The target was a DUF4258 domain-containing protein, or one domain of it, with the sequence: MNIRLSNHALHRANDRGIRREDIELTIREAEEIIEVKFGRKAAFRQFGDKFLVVIFEEQKDEIVVVTELKVDKERLKRYGFSRI

The binder was a nanobody that started from the sequence: EVQVVESGGGLVQPGGSLRLSCAASGFSFSEGDIAIGWYRQAPGNQHERVAIIDFDNSTQYPDSVKGRFTISRDNAKNTGYLQMNSLKSEDTAVYYCATGDDYSFYTGYDYWGQGTQVTVSS

Predicted structure:
Amino acid sequence: MNIRLSNHALHRANDRGIRREDIELTIREAEEIIEVKFGRKAAFRQFGDKFLVVIFEEQKDEIVVVTELKVDKERLKRYGFSRI
Amino acid sequence: EVQVVESGGGLVQPGGSLRLSCAASGFSFSEGDIAIGWYRQAPGNQHERVAIIDFDNSTQYPDSVKGRFTISRDNAKNTGYLQMNSLKSEDTAVYYCATGDDYSFYTGYDYWGQGTQVTVSS
């Protein structure tokens, strides 16, 4: 399935120094994926001492990345994941 | 706990101005990538977004308010603002402030206030 970054997600990746490859890896090899509102999903994966969180939509022929953020563990605990 | 409180609503004549404030507590606008959005809801309608300001101060407005409404923020005061000019009767609604980081804002788990009434009387 093709993975595309929305304009917002692309801006955030550039702004936060997040590599496209790490965003894609987080979706494909997430430690956990949960459903959130607006028909979206959130995935996380650890990279060193930080965590990449990716919010995305699954459309017919592609995954659209809505946004992503790099956070520490304390901030990750505020999100609705169970496998932290 | 996180709280969001709107203020500054009221009754105003067409062509008038109001300034709404959105005061947040329980987290800091300076802690990260906090966005602030203003929404409004008239009776019988769904929420309409009227302004967003992102942490980098980029802004977005729908055509219905562009040029009349200005969103701003003061991170030191943990407060967002909506300046509403050239008000029209169709701007009558309850105005809500919503705020959160990119996760909460884009997953639908952002924090919302209880709203402030704006009435534009013709």

The site on the target combined helices bearing His8, His11, Arg12, Arg16, Arg75 and Tyr79 with strands that presented the hydrophobic Val36, Val53, Ile55 and Leu69. Both chains were numbered sequentially, without an antibody numbering scheme. Nothing was measured in a laboratory, and all structures and effects were computational predictions. Each variant was compared with its template, the best design up to that point.

The Ser58Glu+Asp102Glu+Tyr111Thr variant showed improved predicted binding and became the template. In CDR3, Glu102 kept the aspartate's salt bridges to target Arg12 and Arg16 and its hydrogen bond to Thr67, while also reaching His8 and Leu69. Binder positions 58 and 111 made no lasting contact before or after. The longer acid may have fitted better, although its effect was not isolated.

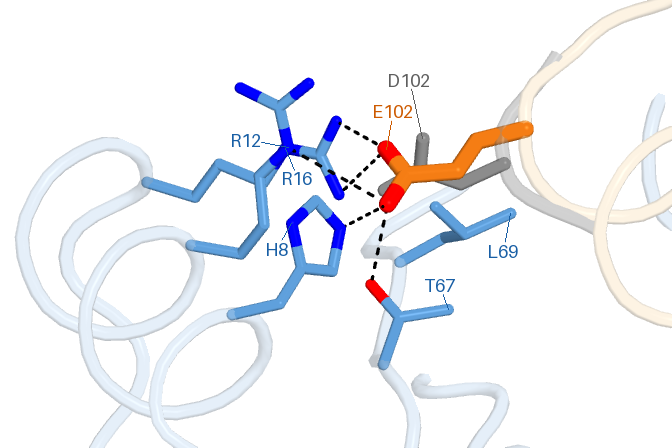
Asp102Glu is shown with the old side chain in gray, the new one in orange, and target His8, Arg12, Arg16, Thr67 and Leu69 in blue. Only one of the repeated predictions is pictured each time, with dashes for its possible hydrogen bonds; the text goes by what most predictions agree on, which may be fewer bonds.

According to the prediction, the Tyr109Ile variant bound worse than the template. The tyrosine had rested against target Val36 and Lys37, whereas isoleucine only grazed Val36, probably lacking the ring's reach.

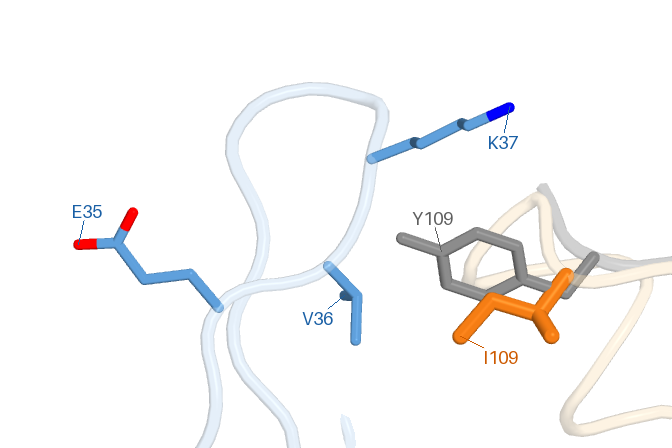
Tyr109Ile is shown beside target Glu35, Val36 and Lys37.

The binder was next modified through Glu102Gln+Tyr106Glu+Tyr109Trp, and its predicted affinity fell sharply. No reliable binding arrangement emerged. The changes removed the charge facing target Arg12 and Arg16, replaced the ring lying against His8, Val66 and Thr67, and enlarged the ring beside Val36, so any could have contributed.

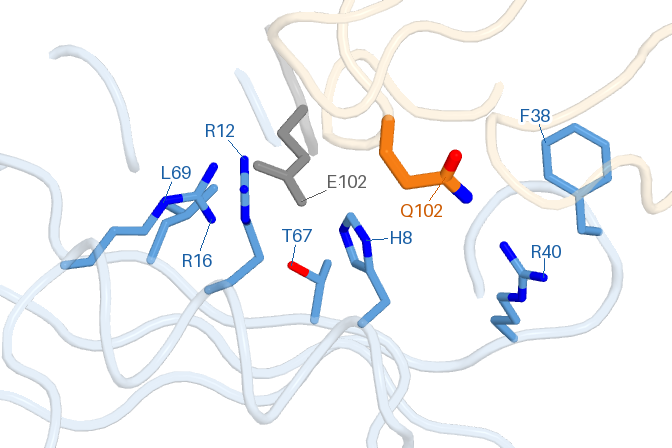
Glu102Gln is shown with target residues including His8, Arg12 and Arg16.

Following Glu31Ser+Tyr103Ile+Tyr109Thr, the binder was predicted to bind about as strongly as before, and the template was kept. Ser31 gave up a salt bridge to target Arg78. Ile103 still occupied the hydrophobic patch around target Val53 and Ile55 but lost the hydrogen bond to the Tyr79 backbone. Thr109 left target Val36 and Lys37 for Tyr79 and the Arg78 backbone, perhaps offsetting these losses.

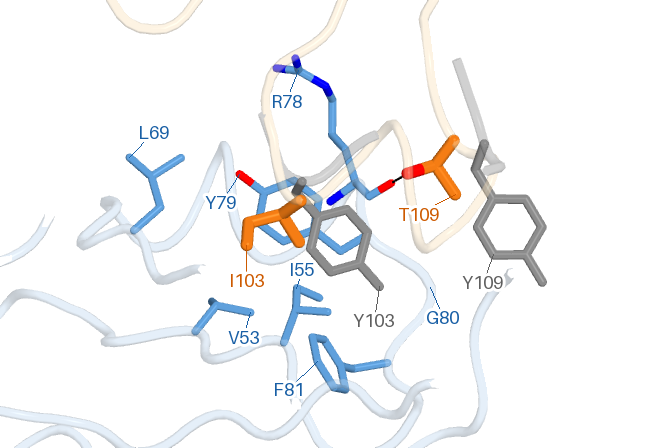
Tyr103Ile and Tyr109Thr are shown near target Val53, Ile55, Leu69, Arg78 and Tyr79.

The Tyr103Asp variant showed greatly reduced binding in the model. Aspartate paired with target Arg75 but abandoned Ala42, Val53 and Ile55, and the binder shifted. A new salt bridge apparently could not replace coverage of this nonpolar surface.

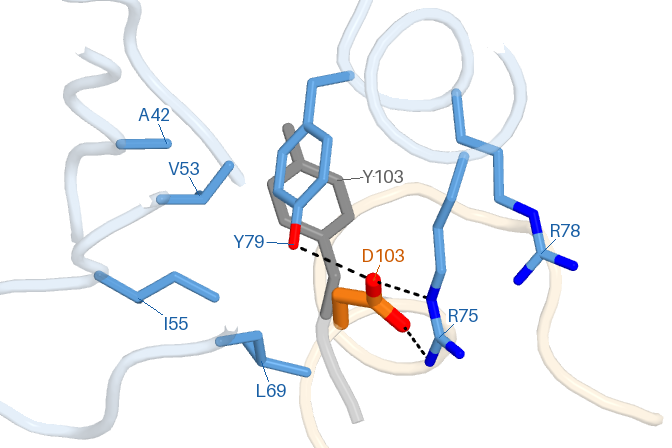
Tyr103Asp is shown near target Ala42, Val53, Ile55, Arg75 and Tyr79.

The prediction had the Glu31Asp+Tyr106Thr+Thr107Tyr variant binding worse than the template. Asp31 lost the salt bridge to target Arg78, and Thr106 lost the tyrosine's contacts with His8, Val66 and Thr67. Tyr107 spread onto target Phe38 and Arg40, but the binder moved, and the backbone hydrogen bond to Lys37 disappeared. The broader packing seemingly did not make up for these losses.

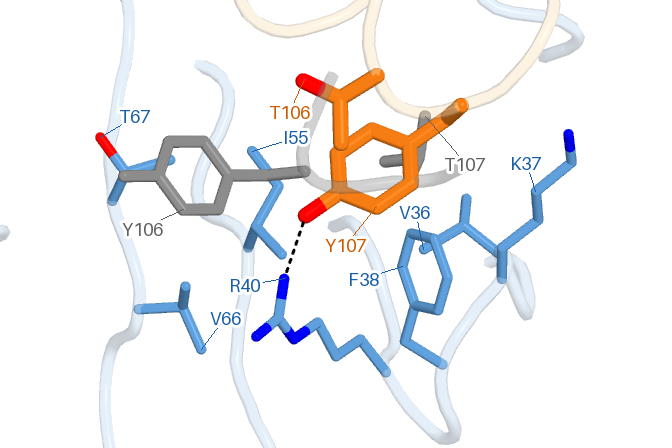
Thr107Tyr and Tyr106Thr are shown near target Lys37, Phe38, Arg40, Val66 and Thr67.

When the binder was modified through Gly32Asp+Thr107Met+Gly108Glu, its computed affinity dropped steeply, and it could not be placed with confidence. In the template, Thr107 lay against target Val36 and Ile55, with Gly108 close to Lys37 and Phe38. Larger residues may have crowded this strand, although a contribution from binder Asp32 could not be excluded.

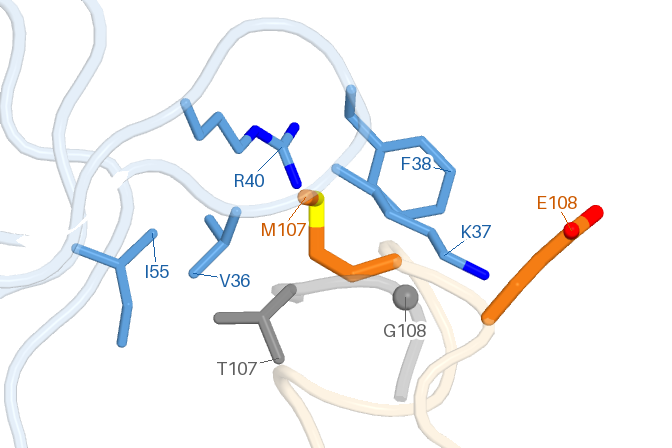
Thr107Met and Gly108Glu are superimposed on the template's pose near target Val36, Lys37, Phe38 and Ile55.

Following Glu102Thr+Gly108Tyr, the binder was expected to bind much more weakly, and its position was uncertain. Threonine could not supply the charge that paired with target Arg12 and Arg16, while tyrosine added bulk near Lys37. Either might have been responsible.

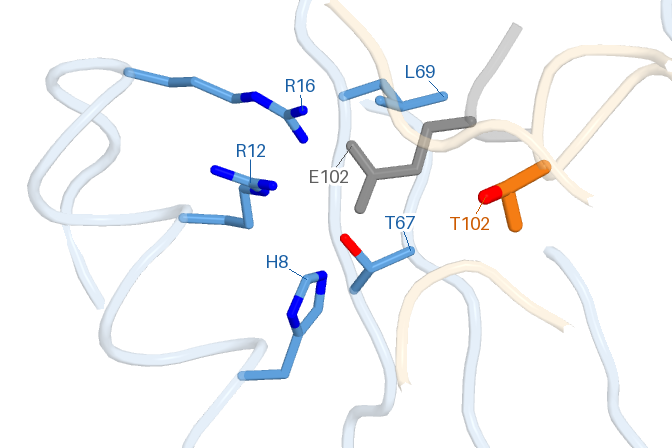
Glu102Thr is shown with target His8, Arg12, Arg16, Thr67 and Leu69.

The Gly26Val+Asp101Glu variant showed reduced predicted binding. Glu101 retained the salt bridge to target Arg75 but lost the aspartate's packing and hydrogen bond with Tyr79, suggesting that the shorter acid fitted better. In CDR1, the accompanying Val26 lost the glycine's marginal contact with target Arg78.

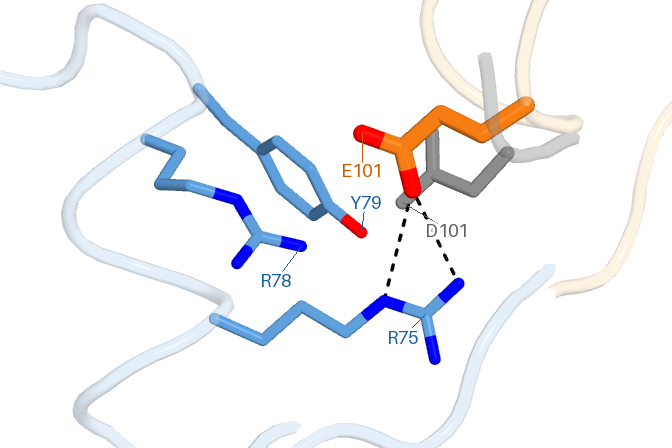
Asp101Glu is shown beside target Arg75, Arg78 and Tyr79.

According to the model, the Thr107Trp+Gly108Thr variant bound far worse than the template. It gave no dependable complex to inspect, but both changes added bulk where the binder's backbone had bonded to target Lys37, making crowding a plausible cause.

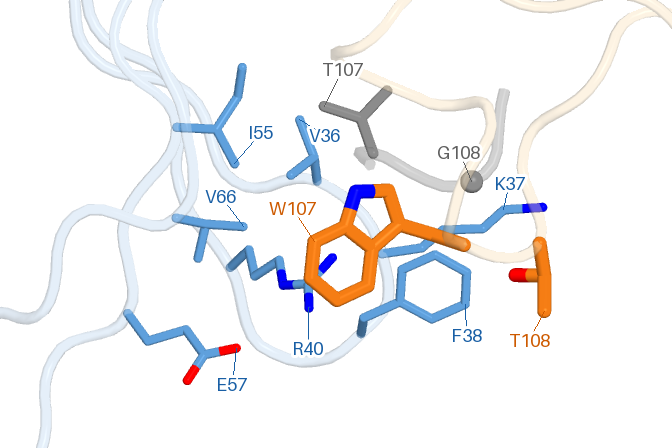
Thr107Trp and Gly108Thr are superimposed on the template's pose near target Val36, Lys37, Phe38 and Arg40.

The binder was then modified through Asp54Ser, and its predicted affinity rose, making this variant the template. In CDR2, the aspartate had made no stable contact, and serine only brushed target His8 and Arg12. Nearby, however, binder Phe55 settled against Arg12 and binder Asp56 bonded to His11, although salt bridges to target Arg75 and Arg78 were lost. Removing one charge from an acidic loop may have let its neighbours sit more favorably.

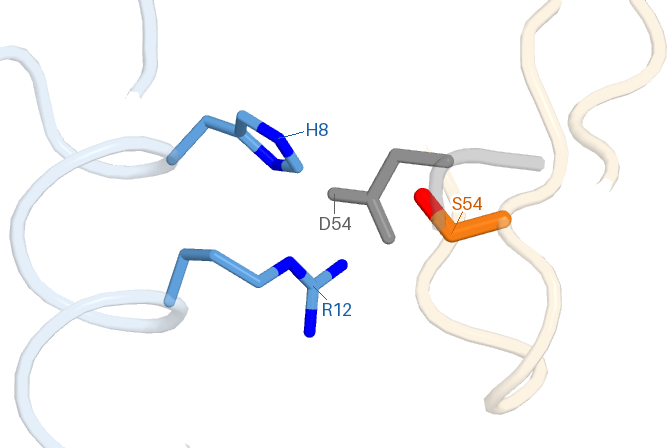
Asp54Ser is shown near target His8 and Arg12, with the earlier binder superimposed on the new pose.

Following Glu58Ser, the binder was predicted to bind much more weakly. Although Glu58 had made no steady contact when introduced, in the current template it hydrogen-bonded to target His8, lay against His11 and formed a salt bridge with Arg12. Serine did none of this, which probably explained the loss.

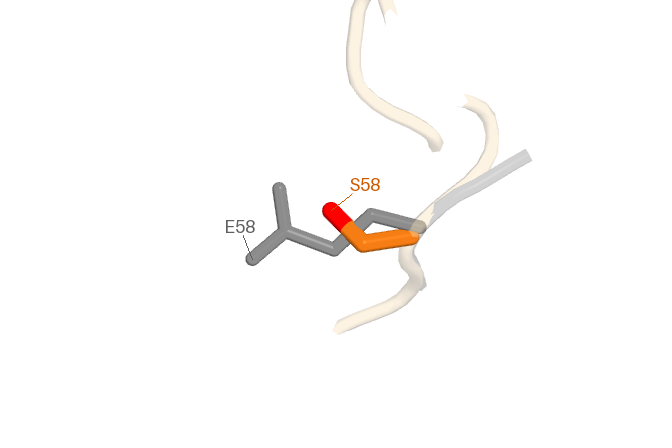
Glu58Ser is shown with the earlier binder superimposed on the new pose and no target residue near enough to draw.

The Asp56Leu+Tyr106Ile variant showed greatly reduced computed binding. Leu56 exchanged polar bonds to target His11 and Arg12 for packing against His8. Ile106 left target His8, Val66 and Thr67 for Val36, Ile55 and Tyr79 as the binder shifted, and binder Glu58 lost its hold on the histidines. The new hydrophobic contacts appeared to be poor substitutes, though the two changes were not separated.

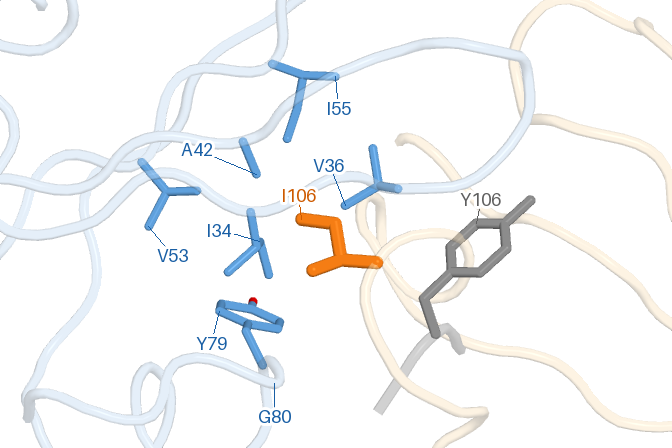
Tyr106Ile is shown near target Val36, Ile55 and Tyr79, with the earlier binder superimposed on the new pose.

According to the prediction, the Asn57Gly+Thr111Tyr variant bound better than the template, which it replaced. Neither position held a steady target contact before or after. Elsewhere, binder Ser54 gained a hydrogen bond to target Arg12, and binder Glu102 replaced Asp33 as the partner of target Arg16 while losing its bonds to His8 and Thr67. Glycine may have relaxed CDR2, but the contacts did not clearly explain the gain.

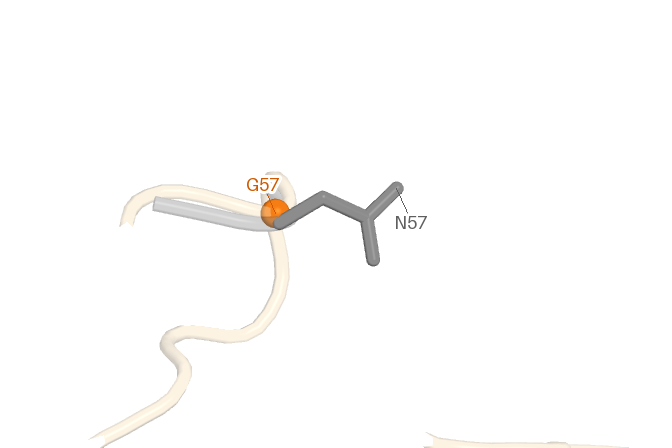
Asn57Gly is shown with no target residue near enough to draw.

With the binder modified through Gly108Ala, its modelled affinity fell steeply, and no trustworthy placement remained. Glycine had only skimmed target Lys37 and Phe38. Such sensitivity to a methyl group suggested a need for close clearance or a backbone conformation peculiar to glycine, which could also account for the earlier variants altered here.

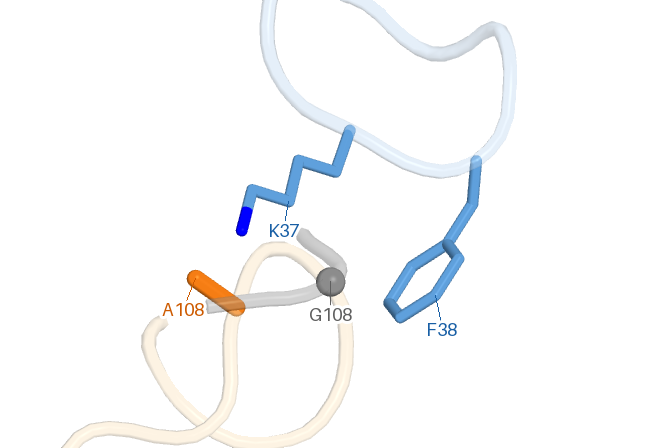
Gly108Ala is shown beside target Lys37 and Phe38.

Following Phe55Ile+Glu102Tyr, the binder was expected to bind far more weakly, and its orientation was unresolved. The changes removed both a ring lying against target Arg12 and an acid bridging Arg12 and Arg16, probably leaving these arginines poorly matched.

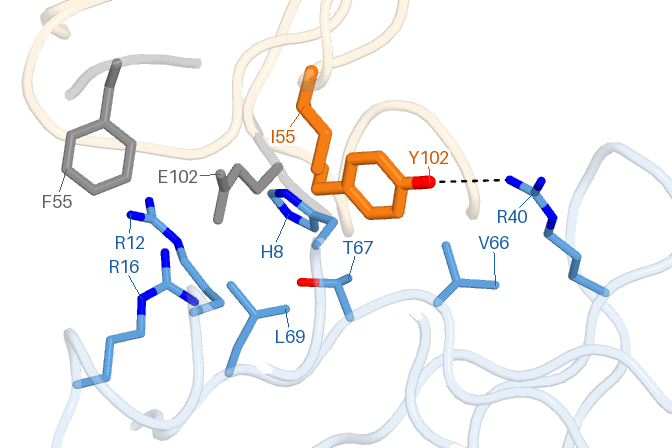
Glu102Tyr and Phe55Ile are shown with target residues including His8, Arg12 and Arg16.

The Tyr103Ile variant showed greatly reduced predicted binding. Isoleucine touched target Val53, Ile55, Leu69 and Tyr79 but could not hydrogen-bond to the Tyr79 backbone, and the binder shifted, breaking CDR2 contacts with His11 and Arg12. The same change had been tolerated alongside Glu31Ser+Tyr109Thr, so its cost apparently depended on those companions or on the template.

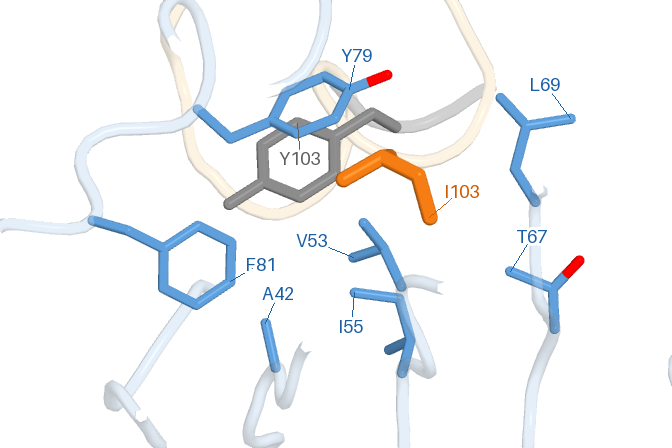
Tyr103Ile is shown near target Val53, Ile55, Leu69 and Tyr79.

The best design overall carried Asp54Ser+Asn57Gly+Ser58Glu+Asp102Glu, with position 111 back at tyrosine. It was predicted to bind far better than the starting nanobody, through a confidently modelled interface.

Its sequence was: EVQVVESGGGLVQPGGSLRLSCAASGFSFSEGDIAIGWYRQAPGNQHERVAIISFDGETQYPDSVKGRFTISRDNAKNTGYLQMNSLKSEDTAVYYCATGDEYSFYTGYDYWGQGTQVTVSS

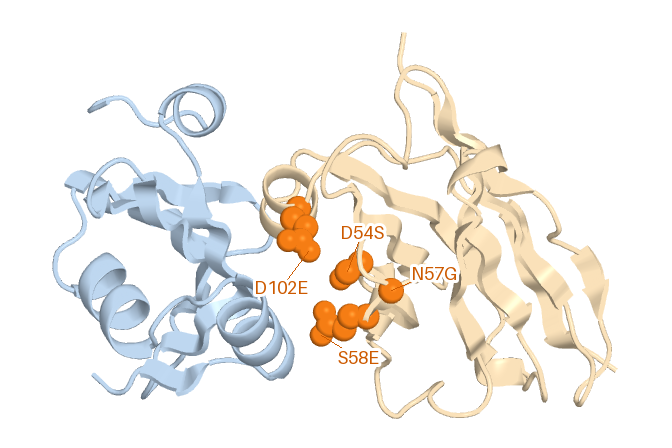
The final complex is shown with the target in pale blue, the binder in pale orange, and side chains differing from the start as orange spheres.

Taken together, the predictions favored a binder that met the target's His8, His11, Arg12 and Arg16 with well-placed acids. These were Glu58 and, on less direct evidence, Glu102 and Asp56, supported by a small neutral Ser54 and the ring of Phe55. Against the target's strands, they favored tyrosines at binder positions 103, 106 and 109, together with a compact Thr107 and Gly108 where the two backbones met. They disfavored any tested side chain at 108, an aspartate in the hydrophobic patch at 103, and variants that stripped the charge from 56, 58 or 102.